# Side-chain replacements in a minibinder against S-adenosylmethionine decarboxylase

An arginine in a loop near the C terminus marked one end of the binding site on the target, a bacterial S-adenosylmethionine decarboxylase proenzyme. The rest of the site comprised strands bearing both hydrophobic and polar side chains, together with adjoining loops.

Target sequence: MQALGRHLLVDLYGCNRERLDDPDYITAELQAAAQAAGTRVLGAAFHRFSPGGVTGVLIVQESHLAVHTWPERGYAALDLFTCGHQTDPWAAYQRLRCAFGATQDNVVEVSRGLGAGE

Starting minibinder, 64 residues: SEAELQEYRRAYPIHLGYYQNDRAEVERLEAEGDPKHAPAIAFLKHQLEIYQIILAELQELINQ

Computed backbone of the complex, before any changes:
């Protein structure tokens, strides 16, 4: 029975569209969100997604922080997964909500193990 | 550095495990065919996409 992390699924609405279309800004703010969550970044990957938007993924040791943006809609989806007693994905969420200028949001916290229904 | 390489090598099997578990769950849910599973399947497929990106990046970092 494996250790559990904390996993947030976030919808951000009414975001600043220029920021959502700026990979350098997204990268910097994801790294800042990782610091706020108390995690350490091992690596990052960014992809443009068809039909539009940016997907950014930070590898934070045994977990990840990910974002996908739809600049044309002012919408971003966050997938914030952190492991360890001293980590807090809600801190990452608060940072990114402010960074993208969301006017409305929805957050769901999901319990995760290593695939077992625990 | 050598320390970084060991971190990448440690992280890779962990994320591979996440991928394999979620892939197996998608296959199980799709075999059941219940339309009530659609949101869970969509969530899991999104996780698979994230893990594929992570595994590819970790592989590049290991092989650099």
């Amino acid at each position: 029975m494996q250790a559990l992390g904390r996993h947030l699924l976030v919808d951000l609405y009414g975001c600043n569209r220029e920021r959502l279309d700026d990979p350098d800004y997204i990268t910097a703010e994801l790294q800042a969100a990782a610091q706020a969550a108390g995690t350490r970044v091992l690596g990052a990957a960014f992809h443009r997604f068809s039909p539009g938007g940016v997907t950014g993924v930070l590898i934070v040791q045994e977990s990840h922080l990910a974002v996908h943006t739809w600049p044309e809609r002012g919408y971003a989806a966050l997938d914030l997964f952190t492991c360890g007693h001293q980590t807090d994905p809600w801190a990452a969420y608060q940072r990114l909500r402010c960074a993208f200028g969301a006017t409305q949001d929805n957050v769901v916290e999901v319990s995760r193990g290593l695939g077992a229904g625990e | 550095s050598e320390a970084e390489l060991q971190e990448y090598r440690r992280a890779y099997p962990i994320h591979l495990g996440y991928y394999q578990n979620d892939r197996a769950e998608v296959e199980r849910l799709e075999a059941e065919g219940d339309p009530k599973h659609a949101p869970a399947i969509a969530f899991l497929k999104h996780q698979l996409e994230i893990y594929q990106i992570i595994l590819a990046e970790l592989q590049e970092l290991i092989n650099q």

The binder met this surface with two helices. All structures and outcomes described here were computational predictions, and binding was never measured. Each round compared one replacement in the binder with the baseline, the best design up to that point, and only improvements were carried forward.

## A to W at position 40

Binder A40, in helix 2, had no steady contact with the target. With W in its place, predicted affinity was higher. The indole packed against target V110, probably spanning a gap too wide for a methyl group. W40 entered the baseline.

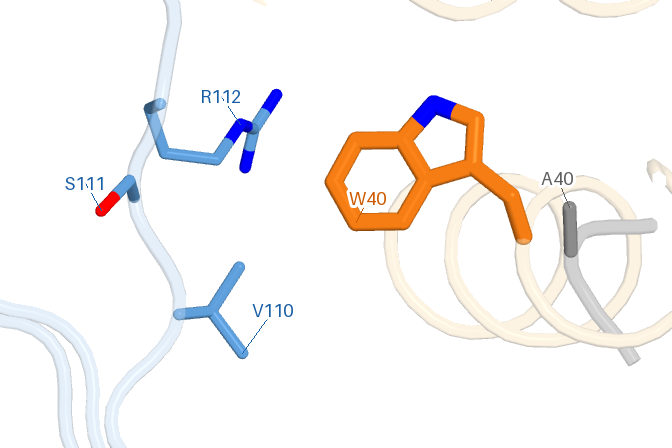
A to W at binder position 40, with the old side chain in gray, the new one in orange, and target V110, S111 and R112 in blue. Throughout, dashed lines are the polar contacts of just the one model drawn; the description keeps to bonds found in a majority of the models.

## F to L at position 43

Binder F43, in helix 2, lay against target H7, L9, V110 and R112. Replacing it with L would probably compromise binding severely. The variant could not be placed on the target with confidence, suggesting that hydrophobicity alone could not stand in for the broad aromatic ring.

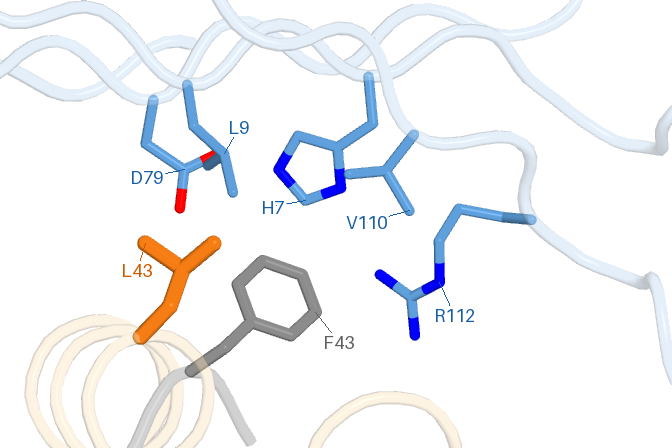
F to L at binder position 43, with target H7, L9, D79, V110 and R112.

## H to N at position 46

In helix 2, binder H46 rested on target H68 and hydrogen-bonded to it. Replacement with N appeared inconsequential for predicted binding. N46 only grazed target H68 and D79, so the histidine's contacts probably added little. The baseline kept H46.

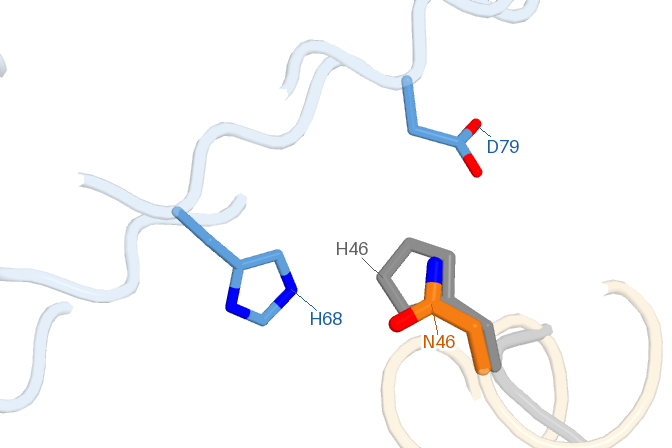
H to N at binder position 46, with target H68 and D79.

## H to S at position 46

The same histidine, the partner of target H68, was next replaced with S. The computed outcome was no real change in binding. S46 had no lasting target contact, which again suggested that a hydrogen bond can be present at an interface without being needed.

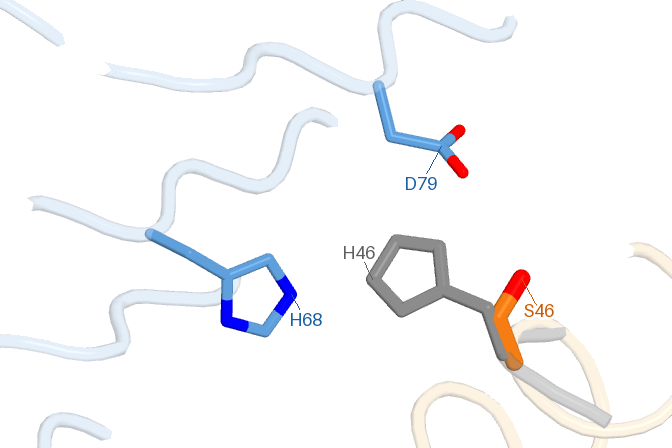
H to S at binder position 46, with target H68 and D79.

## L to S at position 58

Binder L58, late in helix 2, packed against target I59. Engineered into the baseline, S at this position greatly loosened modelled binding. Serine scarcely reached I59, and binder E57 lost contact with target A44, although binder Y51 gained contact with target H64. A small polar group was presumably poor cover for the hydrophobic isoleucine.

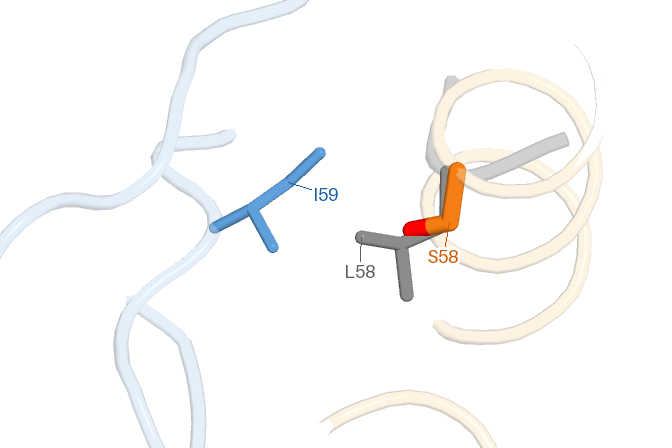
L to S at binder position 58, with target I59.

## D to Q at position 22

Binder D22, in helix 1, formed a salt bridge with the target's loop arginine, R112. Once Q was in the sequence, predicted affinity was far lower. The neutral amide hardly met R112, while binder W40 came away from target V110 and binder F43 from R112. The charge pair may therefore have steadied the packing around this loop.

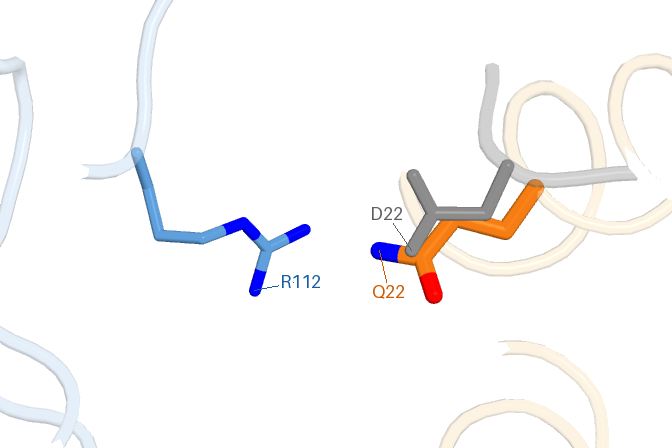
D to Q at binder position 22, with target R112.

## H to Q at position 15

Binder H15, in helix 1, lay on target E62 and hydrogen-bonded to the backbone of target S63. A change to Q was expected to compromise binding badly. Q15 kept the hydrogen bond but not the packing, and binder Y51 gained contact with target H64. The fit of the ring thus seemed to matter beyond its hydrogen bonding.

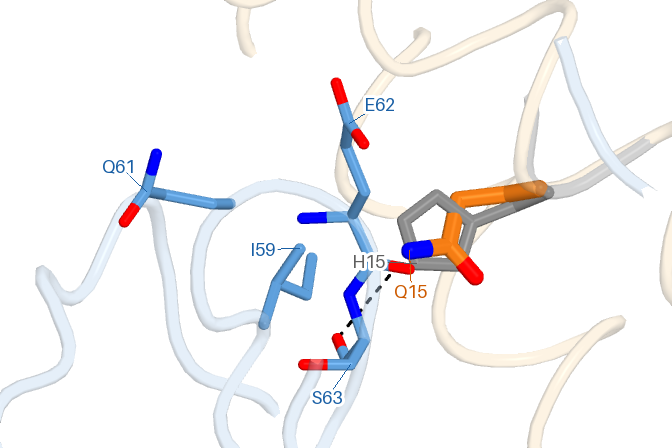
H to Q at binder position 15, with target I59, Q61, E62 and S63.

## I to T at position 50

Binder I50, midway along helix 2, sat against target H64, A66 and D79. Replacement with T appeared highly detrimental to computed binding. T50 touched target V57 and H64 but neither A66 nor D79. Binder H15 and Y51 gained contacts, whereas W40 lost target V110 and F43 lost target H7 and R112. The smaller, more polar side chain may have altered how the helix was seated.

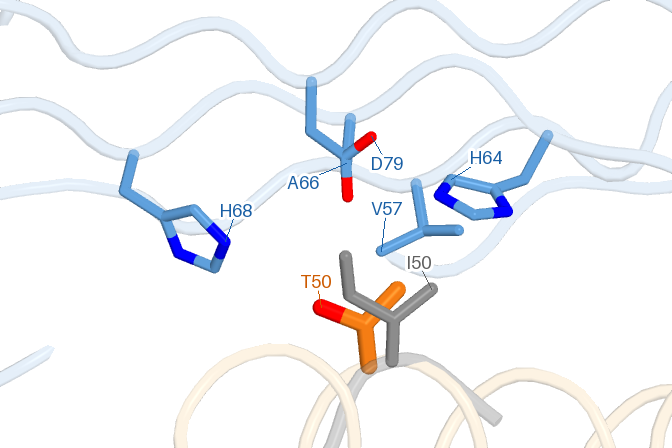
I to T at binder position 50, with target V57, H64, A66, H68 and D79.

## L to R at position 58

This round put R in place of binder L58, the leucine against target I59. The predicted outcome was a large loss of binding. No reliable bound arrangement emerged, so contacts could not explain the loss. Taken with the serine variant, it suggested that I59 needed a nonpolar neighbour.

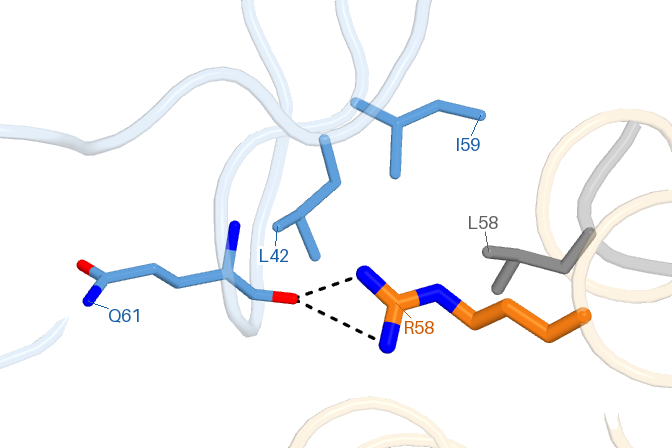
L to R at binder position 58, with target L42, I59 and Q61.

## F to N at position 43

Binder F43, the ring against target H7, L9, V110 and R112, was replaced with N. Introduced into the baseline, this change loosened modelled binding. N43 merely brushed L9, binder W40 lost target V110, and binder Y51 gained target H64. Both replacements here pointed to a need for the ring, though the contacts did not explain why asparagine cost less than leucine.

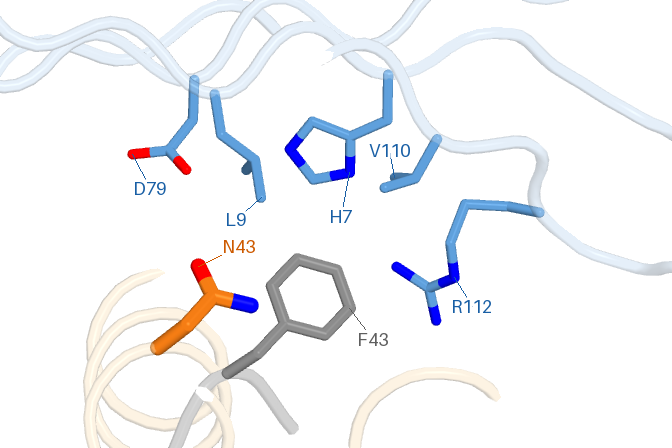
F to N at binder position 43, with target H7, L9, D79, V110 and R112.

## E to R at position 57

Binder E57, in helix 2, rested against target A44 and I59. Once R occupied the position, predicted affinity was higher. Arginine kept these contacts, reached target A45 and hydrogen-bonded to the A44 backbone. In helix 1, binder A11 and Y18 gained packing with target Q61 and E62, respectively, and H15 gained a hydrogen bond to the target V60 backbone.

Unlike glutamate, arginine can donate hydrogen bonds to a backbone carbonyl, and this ability, with its longer reach, probably helped seat the binder. R57 joined W40 in the baseline.

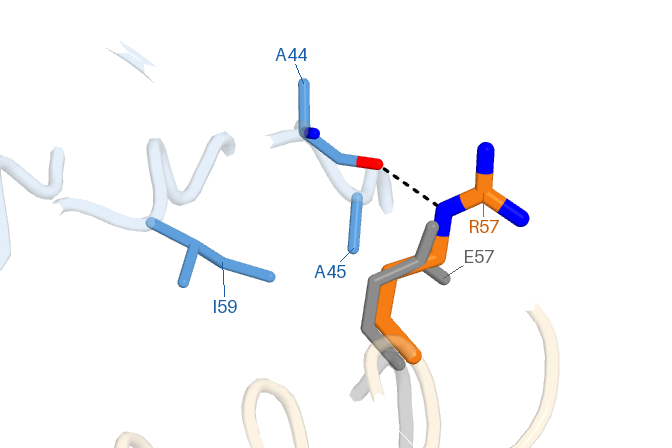
E to R at binder position 57, with target A44, A45 and I59.

## A to Q at position 11

Binder A11, in helix 1, touched target Q61 and hydrogen-bonded to it through its own backbone. Replacing it with Q would probably compromise binding. Q11 contacted target L42, Q61 and E62 and bonded to the E62 backbone, while binder R10 gained a salt bridge with E62. However, binder H15 lost its bond to target V60, and W40 lost target R112. The added bulk may have made local contacts at the expense of overall fit.

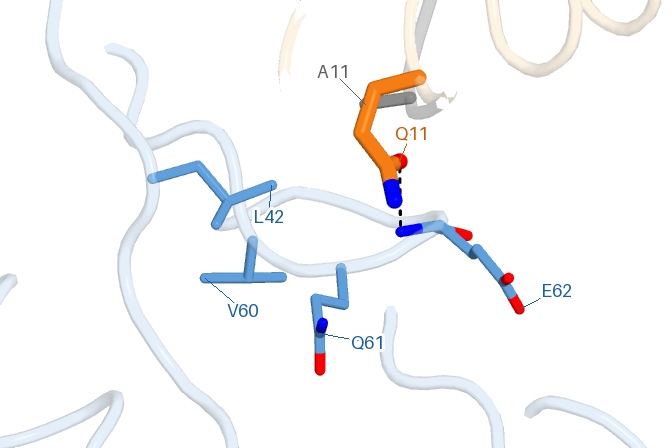
A to Q at binder position 11, with target L42, V60, Q61 and E62.

## L to D at position 44

Binder L44, in helix 2, made only glancing contact with target R112. The computed outcome of replacing it with D was a large loss of binding. Despite the nearby arginine, D44 found no steady partner. Binder W40 lost target V110 and R112, and F43 also lost V110. Leucine may have supported these aromatic residues indirectly, a role ill suited to aspartate, which is charged and forms helices poorly.

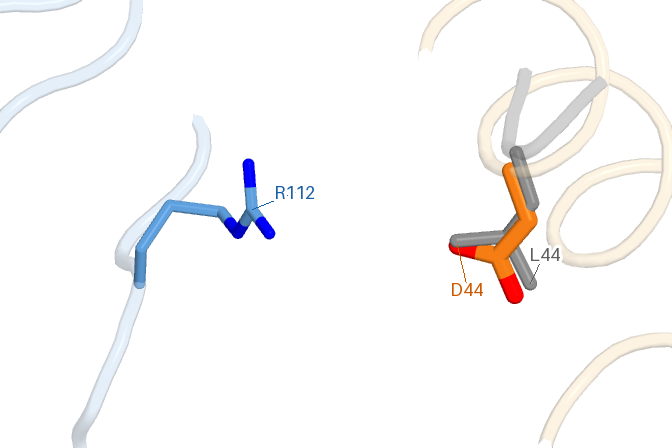
L to D at binder position 44, with target R112.

## Q to M at position 47

Binder Q47, in helix 2, hydrogen-bonded to target D79. Built into the baseline, M at this position sharply loosened predicted binding. Methionine packed against target H7 and binder I50 gained target V57, but the helix 1 contacts that had arrived with R57 disappeared. A likely cause was that the D79 carboxylate had lost a hydrogen-bond donor that methionine could not replace.

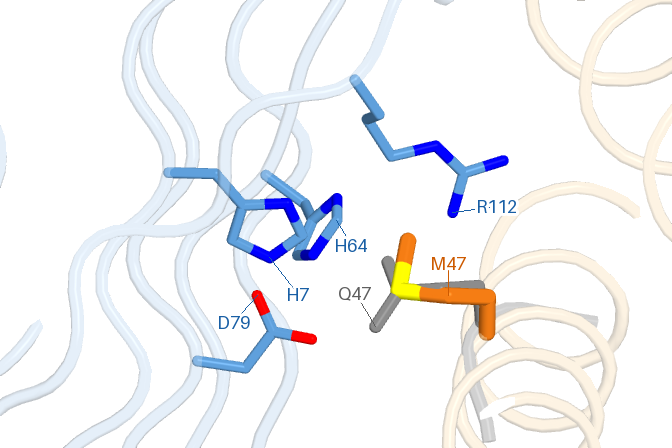
Q to M at binder position 47, with target H7, H64, D79 and R112.

## R to K at position 57

Binder R57 lay across target A44, A45 and I59 and bonded to the A44 backbone. With K in the sequence, predicted affinity was lower. Lysine, like the original glutamate, only packed against A44 and I59, and the helix 1 contacts gained with arginine were lost. The guanidinium group thus seemed to supply something that positive charge alone did not.

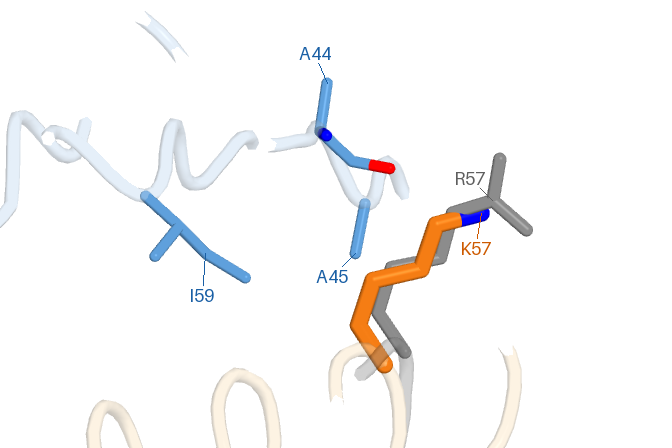
R to K at binder position 57, with target A44, A45 and I59.

## H to R at position 15

In this baseline, binder H15 bonded to the backbone of target V60 and Q61 and packed against target E62 and S63. Replacement with R appeared detrimental to modelled binding. R15 bonded to the backbone of V60, Q61 and S63 and still touched E62, but binder A11 lost its packing with Q61, as did I14 and Y18 with E62. As with glutamine, a flexible donor apparently fitted this loop less well than the compact ring.

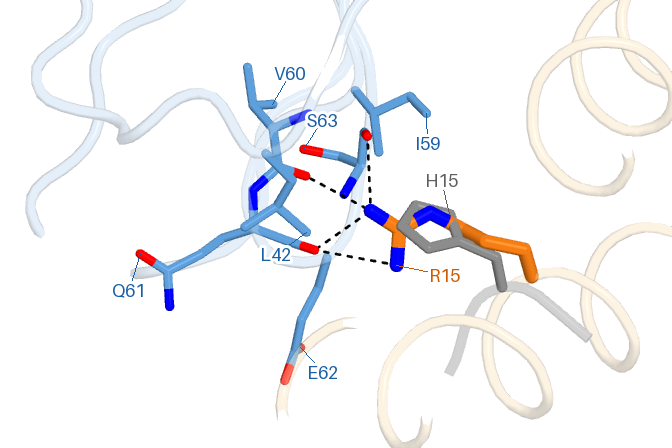
H to R at binder position 15, with target L42, I59, V60, Q61, E62 and S63.

## The resulting design and the preferences of the target

The best design carried A to W at position 40 and E to R at position 57. It was predicted to bind far better than the starting design, and its interface was modelled with confidence.

Final sequence: SEAELQEYRRAYPIHLGYYQNDRAEVERLEAEGDPKHAPWIAFLKHQLEIYQIILARLQELINQ

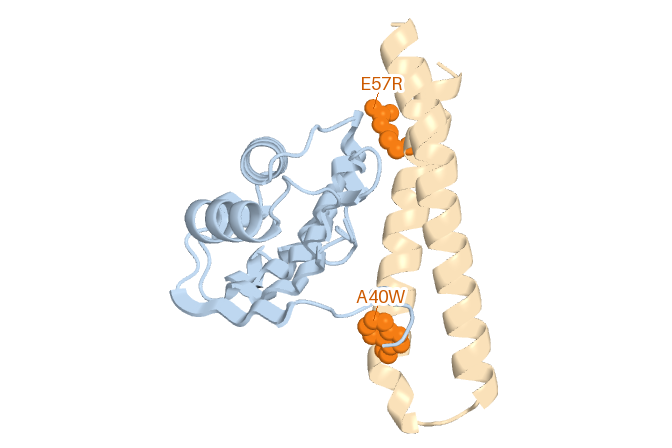
The whole final complex, with the target in pale blue, the binder in pale orange, and the replaced side chains W40 and R57 as orange spheres.

Around target V110 and R112, the predictions favored large aromatic side chains at binder positions 40 and 43, an acidic partner for the arginine at 22, and a supporting leucine at 44. Over the strands, they favored a hydrogen-bonding glutamine at binder position 47 facing target D79, aliphatic side chains at 50 and 58, and arginine at 57 to reach the target A44 backbone. Beside target residues 60 to 63, they preferred a small alanine at binder position 11 and histidine at 15. Binder position 46 tolerated both smaller polar residues tested.

The changes to avoid, on these predictions, were removing the ring at binder position 43, neutralizing 22, making 47 nonpolar, and placing polar or charged residues at 44, 50 or 58. Longer side chains at 11 and 15 were also disfavored, even when they added hydrogen bonds of their own.